# Mutating a minibinder against dihydroneopterin aldolase

The target was dihydroneopterin aldolase from Chitinophagaceae.

Target sequence: MSQLITIRLEQLRFFAYHGLYEAEKKTGNEFEMNLAVTFTREDGIITHLADTLDYAAIYELVKAEMQRPRELLETFLTELAVLLHEQFPAIIHVSMSLYKLTVPIANFAGRVGVELEKSY

Starting binder sequence: GPGETTRMTLRIEFRDVVFVLSMLLQDPPPVEIYTEGFDPSSIDDPGVLAAFLREIEGHARAMLALAEEEAARQ

A model of the two together, with the target as the first chain:
Amino acid sequence: MSQLITIRLEQLRFFAYHGLYEAEKKTGNEFEMNLAVTFTREDGIITHLADTLDYAAIYELVKAEMQRPRELLETFLTELAVLLHEQFPAIIHVSMSLYKLTVPIANFAGRVGVELEKSY
Amino acid sequence: GPGETTRMTLRIEFRDVVFVLSMLLQDPPPVEIYTEGFDPSSIDDPGVLAAFLREIEGHARAMLALAEEEAARQ
Repeated sequence: MSQLITIRLEQLRFFAYHGLYEAEKKTGNEFEMNLAVTFTREDGIITHLADTLDYAAIYELVKAEMQRPRELLETFLTELAVLLHEQFPAIIHVSMSLYKLTVPIANFAGRVGVELEKSY
Repeated sequence: GPGETTRMTLRIEFRDVVFVLSMLLQDPPPVEIYTEGFDPSSIDDPGVLAAFLREIEGHARAMLALAEEEAARQ
């Protein structure tokens, strides 16, 4: 019997150089990322080690991609979704958000972000 | 591939205001735009308003470019 598993990585913080404007590319911004992946397992028994390994691999992929600047946050998310599914073909849903926490606007008390939801 | 769907959403949170622009990239439905708590008087500094609008413009262009890229693949 198939089981659905969702792995969540929440409130991941990165300093990165994504952005369309030269100031953003030069000085960088702090980002917060949230990620939920849902996939099927064919095994009726769930082991902690298997879940831990999948979590670590997902995190390393996100970390590596975060170190490669994109001008568009939208591009980052769409490309990451492709890479996640390529590496973990059992994924049937991905939900991601990427928020820029340091916006170069005086008196701006908030955040700007992009969210992606993809079903396979 | 068949059955795949991608939804992209821009969300800007500024004080009590939330601006949302959402669209489906692979079979674009009507674009959804809405706000919560938006009060024009809460953005009364012309510089802040211009910066807010610039963020919206930049991300909307990005989302449109992705939708155009998807259309070109069809």

All structures and outcomes below are a model's predictions, plausible but untested by experiment.

## Thr9 to Asn and Arg11 to Ser

On the binder's first strand, Thr9 and Arg11 made backbone hydrogen bonds with target Glu115 and Gly113, respectively, and Arg11 lay against target Tyr99. The predicted outcome of mutating them to Asn and Ser was a large loss of binding, so the start remained the working design.

Those contacts survived, and Asn9 added a hydrogen bond to target Glu115, but binder Arg15 lost its backbone bond to target Ala109. Both replacements favor strands less, which may have loosened the pairing.

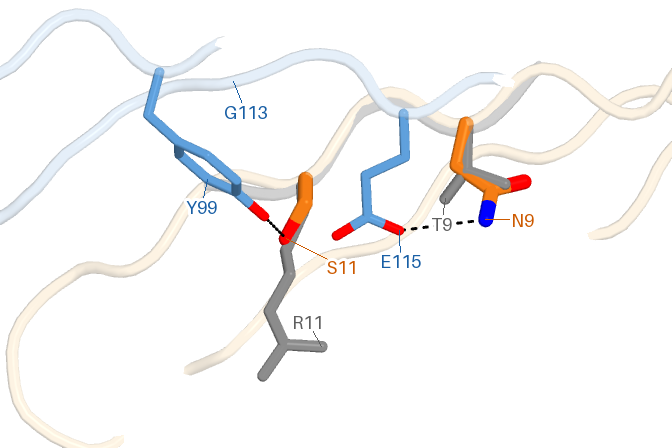
Thr9 to Asn and Arg11 to Ser, with old side chains gray, new ones orange, and target Tyr99, Gly113 and Glu115 blue. Throughout, dashed lines are the polar contacts of just the one model drawn; the text follows the consensus of the predictions, so the two can differ.

## Leu10 to Gln and Ile12 to Leu

Leu10 grazed target Val112 and Gly113, while its strand neighbor Ile12 rested on target Val112. Gln10 and Leu12, when placed in the working design, shifted predicted binding very unfavorably.

The model could not place this binder reliably. Polar Gln may have disrupted hydrophobic packing, or Leu may have fitted poorly.

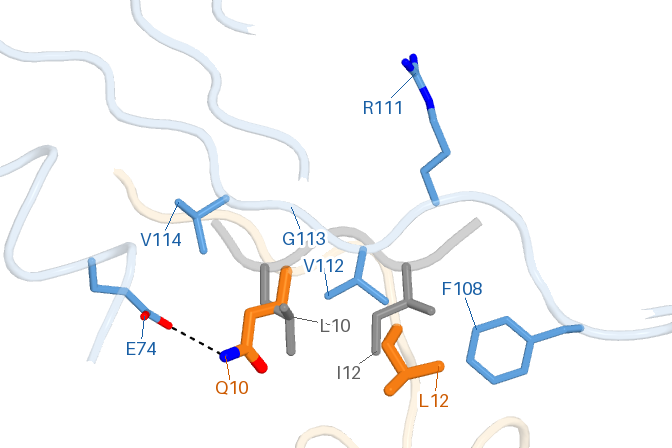
Leu10 to Gln and Ile12 to Leu, near target Phe108, Val112 and Gly113.

## Met8 to Leu

Met8 reached from the strand to target Glu74, Val114 and Leu116. Set against the working design, the Leu variant was predicted to bind tighter, and it took over.

Leu8 still touched target Glu74 and Leu116, but no longer Val114. A less flexible hydrophobic side chain may have helped here, though the contacts offered no clear explanation.

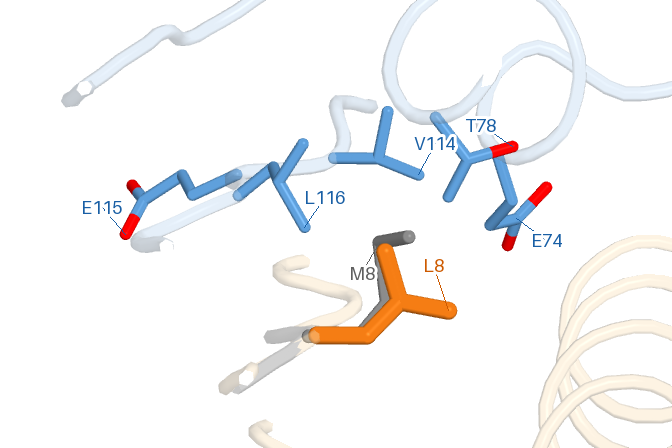
Met8 to Leu, near target Glu74, Val114 and Leu116.

## Leu8 to Met and Phe14 to His

Leu8, against target Glu74 and Leu116, reverted to Met, while Phe14, against target Phe108 at the strand's end, became His. This binder was predicted to bind more strongly than the working design, and both mutations were carried forward.

Met8 kept Leu's partners. His14 still met target Phe108, and also touched target Ala109 and hydrogen-bonded to its backbone. A ring able to form hydrogen bonds plausibly suited this loop, although its effect was not isolated.

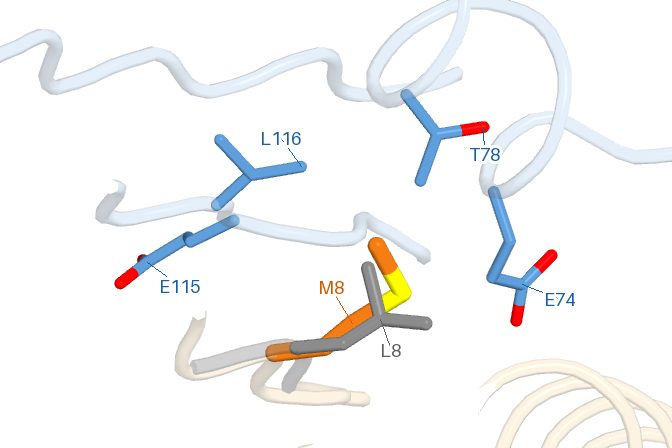
Leu8 to Met, near target Glu74 and Leu116.

## Leu10 to Gln and Glu13 to Asn

Leu10 brushed target Val112 through Val114, and Glu13 held target Arg111 by backbone pairing, packing and a salt bridge. The computed outcome of introducing Gln10 and Asn13 was a large loss of binding.

No dependable binding mode emerged. Asn removed the charge needed for the salt bridge, but Gln10, shared with the earlier unplaced design, was also suspect.

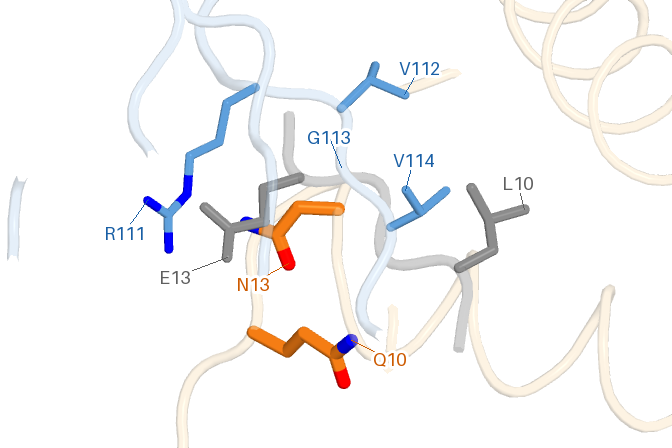
Leu10 to Gln and Glu13 to Asn, overlaid on the working design's pose beside target Arg111 through Val114.

## Ala51 to Met and His59 to Lys

On the binder's helix, Ala51 touched target Ile105, and His59 leaned on and hydrogen-bonded to target Glu74. Met51 and Lys59 together shifted modelled binding unfavorably.

Met51 reached target Phe108 as well as Ile105. Lys59 stayed against target Glu74 without the hydrogen bond, so offering an opposite charge was apparently not enough.

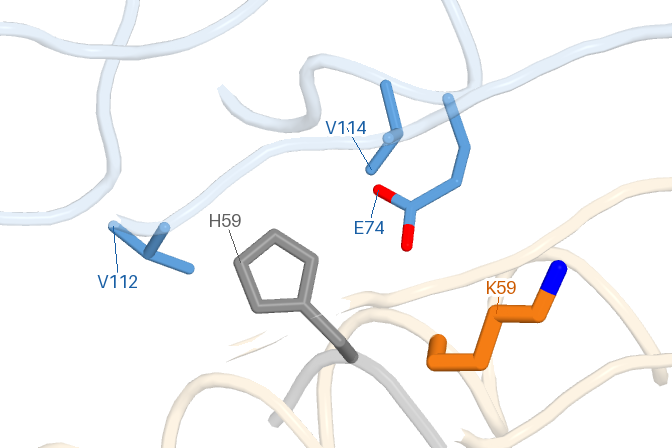
His59 to Lys, near target Glu74, Val112 and Val114.

## His59 to Phe

His59, the hydrogen-bonding partner of target Glu74, became Phe. The variant and the working design were predicted to bind about the same, and His stayed.

Phe59 only skimmed target Glu74, suggesting that the hydrogen bond was dispensable and that its loss alone did not explain the previous result.

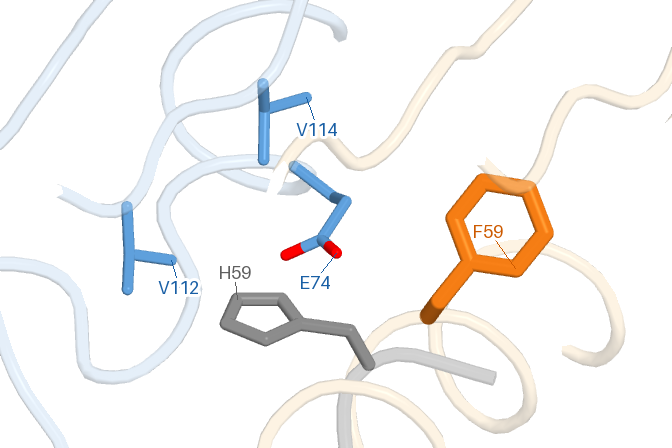
His59 to Phe, near target Glu74, Val112 and Val114.

## Ala51 to Met

Ala51, beside target Ile105, became Met on its own. This binder was expected to bind about as strongly as the working design and was not kept.

Met51 again added contact with target Phe108, without net benefit. That implicated Lys59 in the earlier pair, perhaps because a ring suited that site better than a flexible, charged chain.

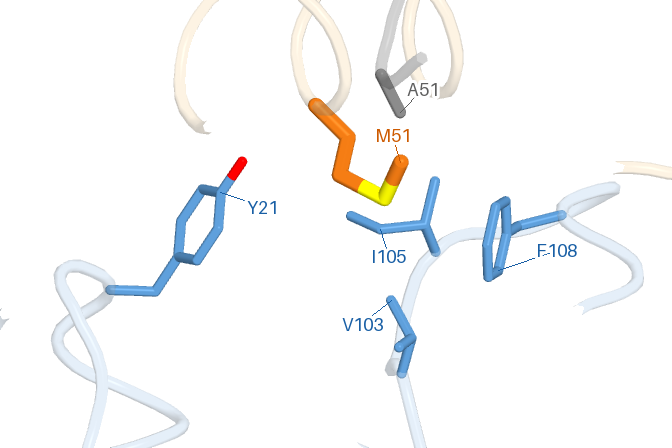
Ala51 to Met, near target Ile105 and Phe108.

## Glu4 to Ser and Met8 to Leu

Glu4, in the binder's opening loop, touched target Tyr120 and formed a salt bridge with target Lys118. Met8 met target Glu74 and Leu116. The predicted outcome of Ser4 with Leu8 was no real change in binding, and neither was adopted.

Ser4 retained only target Tyr120, while Leu8 kept Met's partners. Either the salt bridge mattered little, or Leu offset its loss.

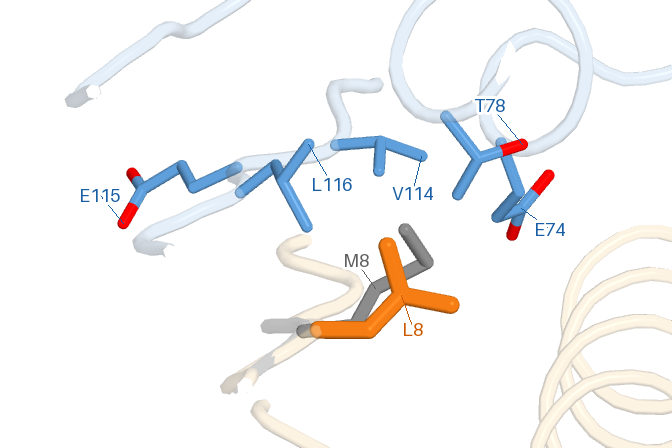
Met8 to Leu, near target Glu74, Thr78 and Leu116.

## Arg7 to Val

Arg7 paired through its backbone with target Glu117. Val, when placed at this strand position, lowered predicted binding.

The backbone bond persisted, so the local contacts did not explain the loss. Arg may have supplied a longer-range attraction to that acidic target residue.

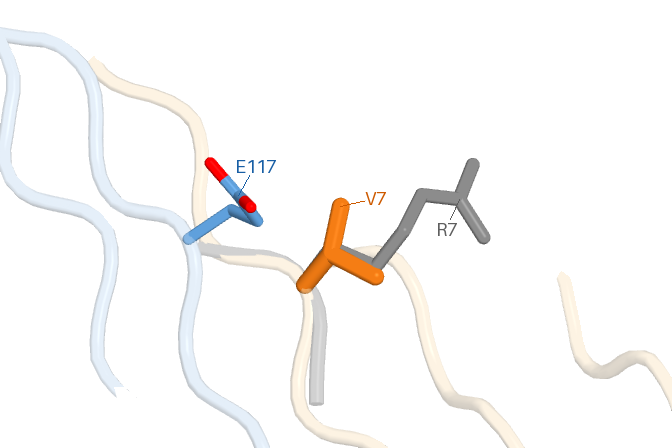
Arg7 to Val, opposite target Glu117.

## Leu66 to Val

Leu66, late in the binder's helix, rested on target Glu74. Compared with the working design, the Val variant was predicted to bind more weakly.

Val66 lost that contact and only grazed target Thr78. It was probably too short to reach the target helix well, and Val also favors helices less.

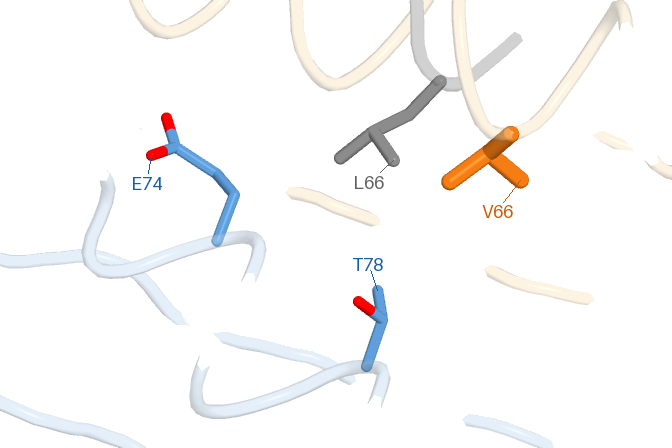
Leu66 to Val, near target Glu74 and Thr78.

## Met8 to Lys

Met8, nestled against target Glu74 and Leu116, became Lys. In the model, this binder bound far more weakly than the working design.

Lys8 kept target Leu116 and hydrogen-bonded to target Thr78, but left Glu74 despite its opposite charge. Partly burying a charge likely cost more than the new bond repaid.

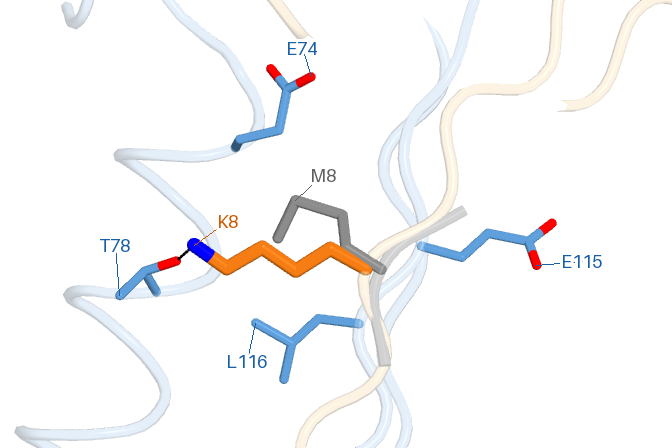
Met8 to Lys, near target Glu74, Thr78 and Leu116.

## Met8 to Leu and Ala60 to Lys

Met8 touched target Glu74 and Leu116, whereas Ala60, on the helix, had no lasting target partner. The modelled outcome of Leu8 with Lys60 was a loss of binding.

Leu8 kept Met's partners and added target Thr78, while Lys60 found none. Since Leu8 had been tolerated before, Lys60 was the likelier cause, perhaps acting through the binder's own fold.

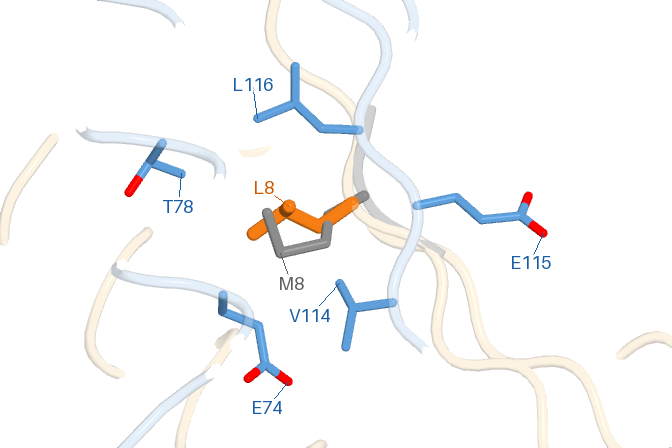
Met8 to Leu, beside target Glu74, Thr78 and Leu116.

## Met8 to Arg

Arg next replaced Met8 against target Glu74 and Leu116. In the working design, it shifted predicted binding sharply downward.

Arg8 lost both partners and lay on target Thr78 instead. As with Lys, the site appeared to reject a positive side chain.

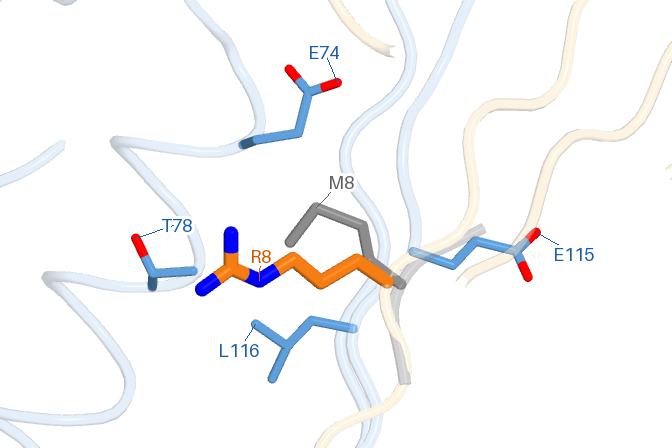
Met8 to Arg, near target Glu74, Thr78 and Leu116.

## Phe38 to Ala and Phe52 to Ile

Phe38 sat in a binder loop without consistent target contact, and Phe52, on the helix, brushed target Phe108. Against the working design, the variant with Ala38 and Ile52 was predicted to bind tighter, and both mutations were kept.

Ile52 settled against target Phe108. Elsewhere, binder Met8 reached target Val114, and binder Arg11 gained a salt bridge with target Glu115. The smaller Ile may have let the surfaces fit more closely, though Ala38 could have contributed indirectly.

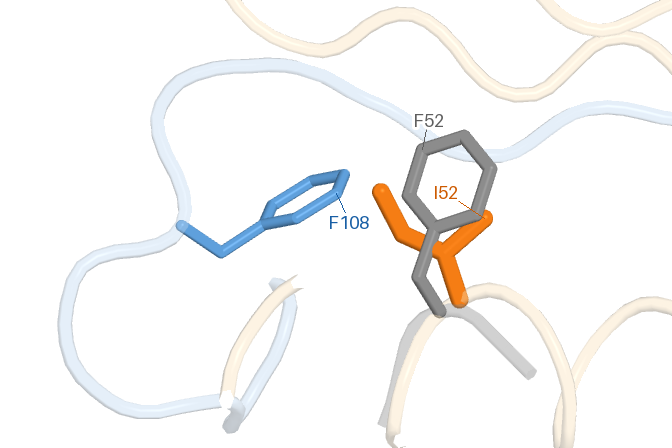
Phe52 to Ile, beside target Phe108.

## Glu4 to Ser and Met63 to Phe

Glu4, which engaged target Lys118 and Tyr120, became Ser, and Met63, a helix residue just reaching target Glu74, became Phe. This binder was predicted to bind about as strongly as the working design, which stayed.

Ser4 again gave up the salt bridge, while Phe63 lay against target Glu74 and Val114. The effects may have been small or may have cancelled.

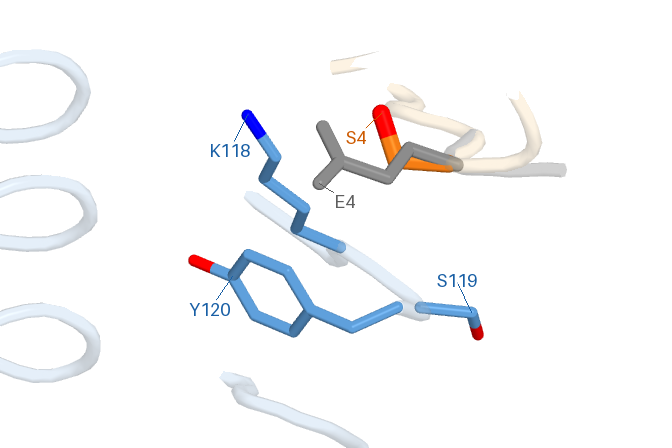
Glu4 to Ser, near target Lys118 and Tyr120.

## Thr9 to Lys and His14 to Leu

Thr9 paired with target Glu115, while His14 touched target Phe108 and hydrogen-bonded to target Ala109. The predicted outcome of Lys9 with Leu14 was a large loss of binding.

The binder's position became uncertain. Leu could not supply His's side-chain hydrogen bond, and losing Thr may have destabilized the strand, but the two effects could not be separated.

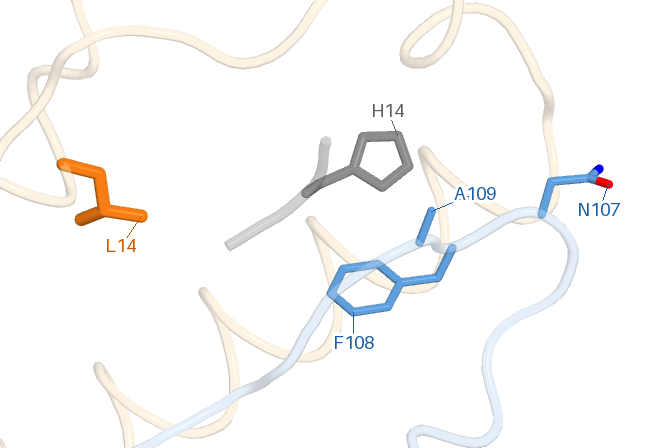
His14 to Leu, overlaid on the working design's pose beside target Asn107, Phe108 and Ala109.

## Val48 to Thr

Val48, early in the helix, touched target Asn107. Thr, when placed there, left computed binding about where it was and was not adopted.

Thr48 hydrogen-bonded to the backbone of target Ala106 instead, apparently an even trade between similarly shaped side chains.

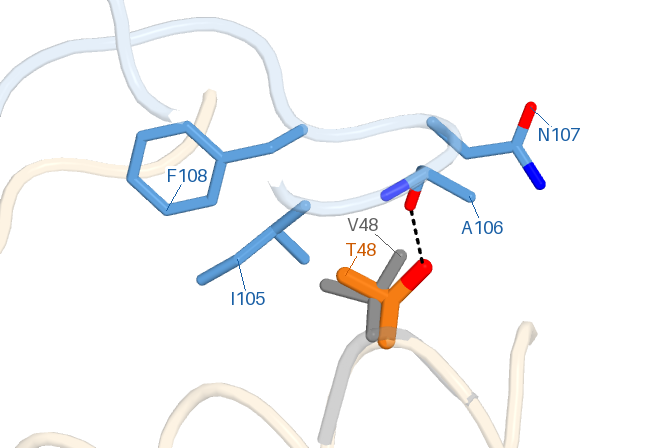
Val48 to Thr, near target Ala106 and Asn107.

## The final design

The best design carried Phe14 to His, Phe38 to Ala and Phe52 to Ile. It was predicted to bind far better than the start, with a confidently modelled interface.

Final sequence: GPGETTRMTLRIEHRDVVFVLSMLLQDPPPVEIYTEGADPSSIDDPGVLAAILREIEGHARAMLALAEEEAARQ

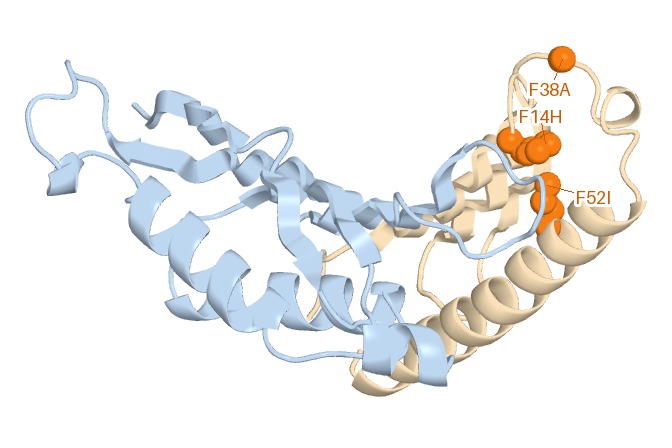
The final complex, with the target pale blue, the binder pale orange and side chains that differ from the start as orange spheres.

## What this target wants from a binder

The predictions favored a binder strand pairing its backbone with the target from Ala109 to Ser119. Along it, they supported keeping Arg7 and an uncharged, hydrophobic Met or Leu at position 8, facing target Leu116. Paired mutations gave less direct support for Thr9, Leu10 and Ile12, for Arg11 and Glu13 opposite target Glu115 and Arg111, and for His14 beside target Ala109.

On the binder's helix, they favored Ile52 against target Phe108 (tested only alongside Ala38), a His or Phe ring at position 59, and Leu's reach at position 66 toward target Glu74. Binder positions 4, 48, 51 and 63 tolerated the replacements tried, without gain.

The predictions argued against positive charge at position 8, Val at 7 or 66, and probably Gln at 10 and Lys at 59 or 60. Neither an added contact nor a nearby opposite charge was enough to ensure better predicted binding.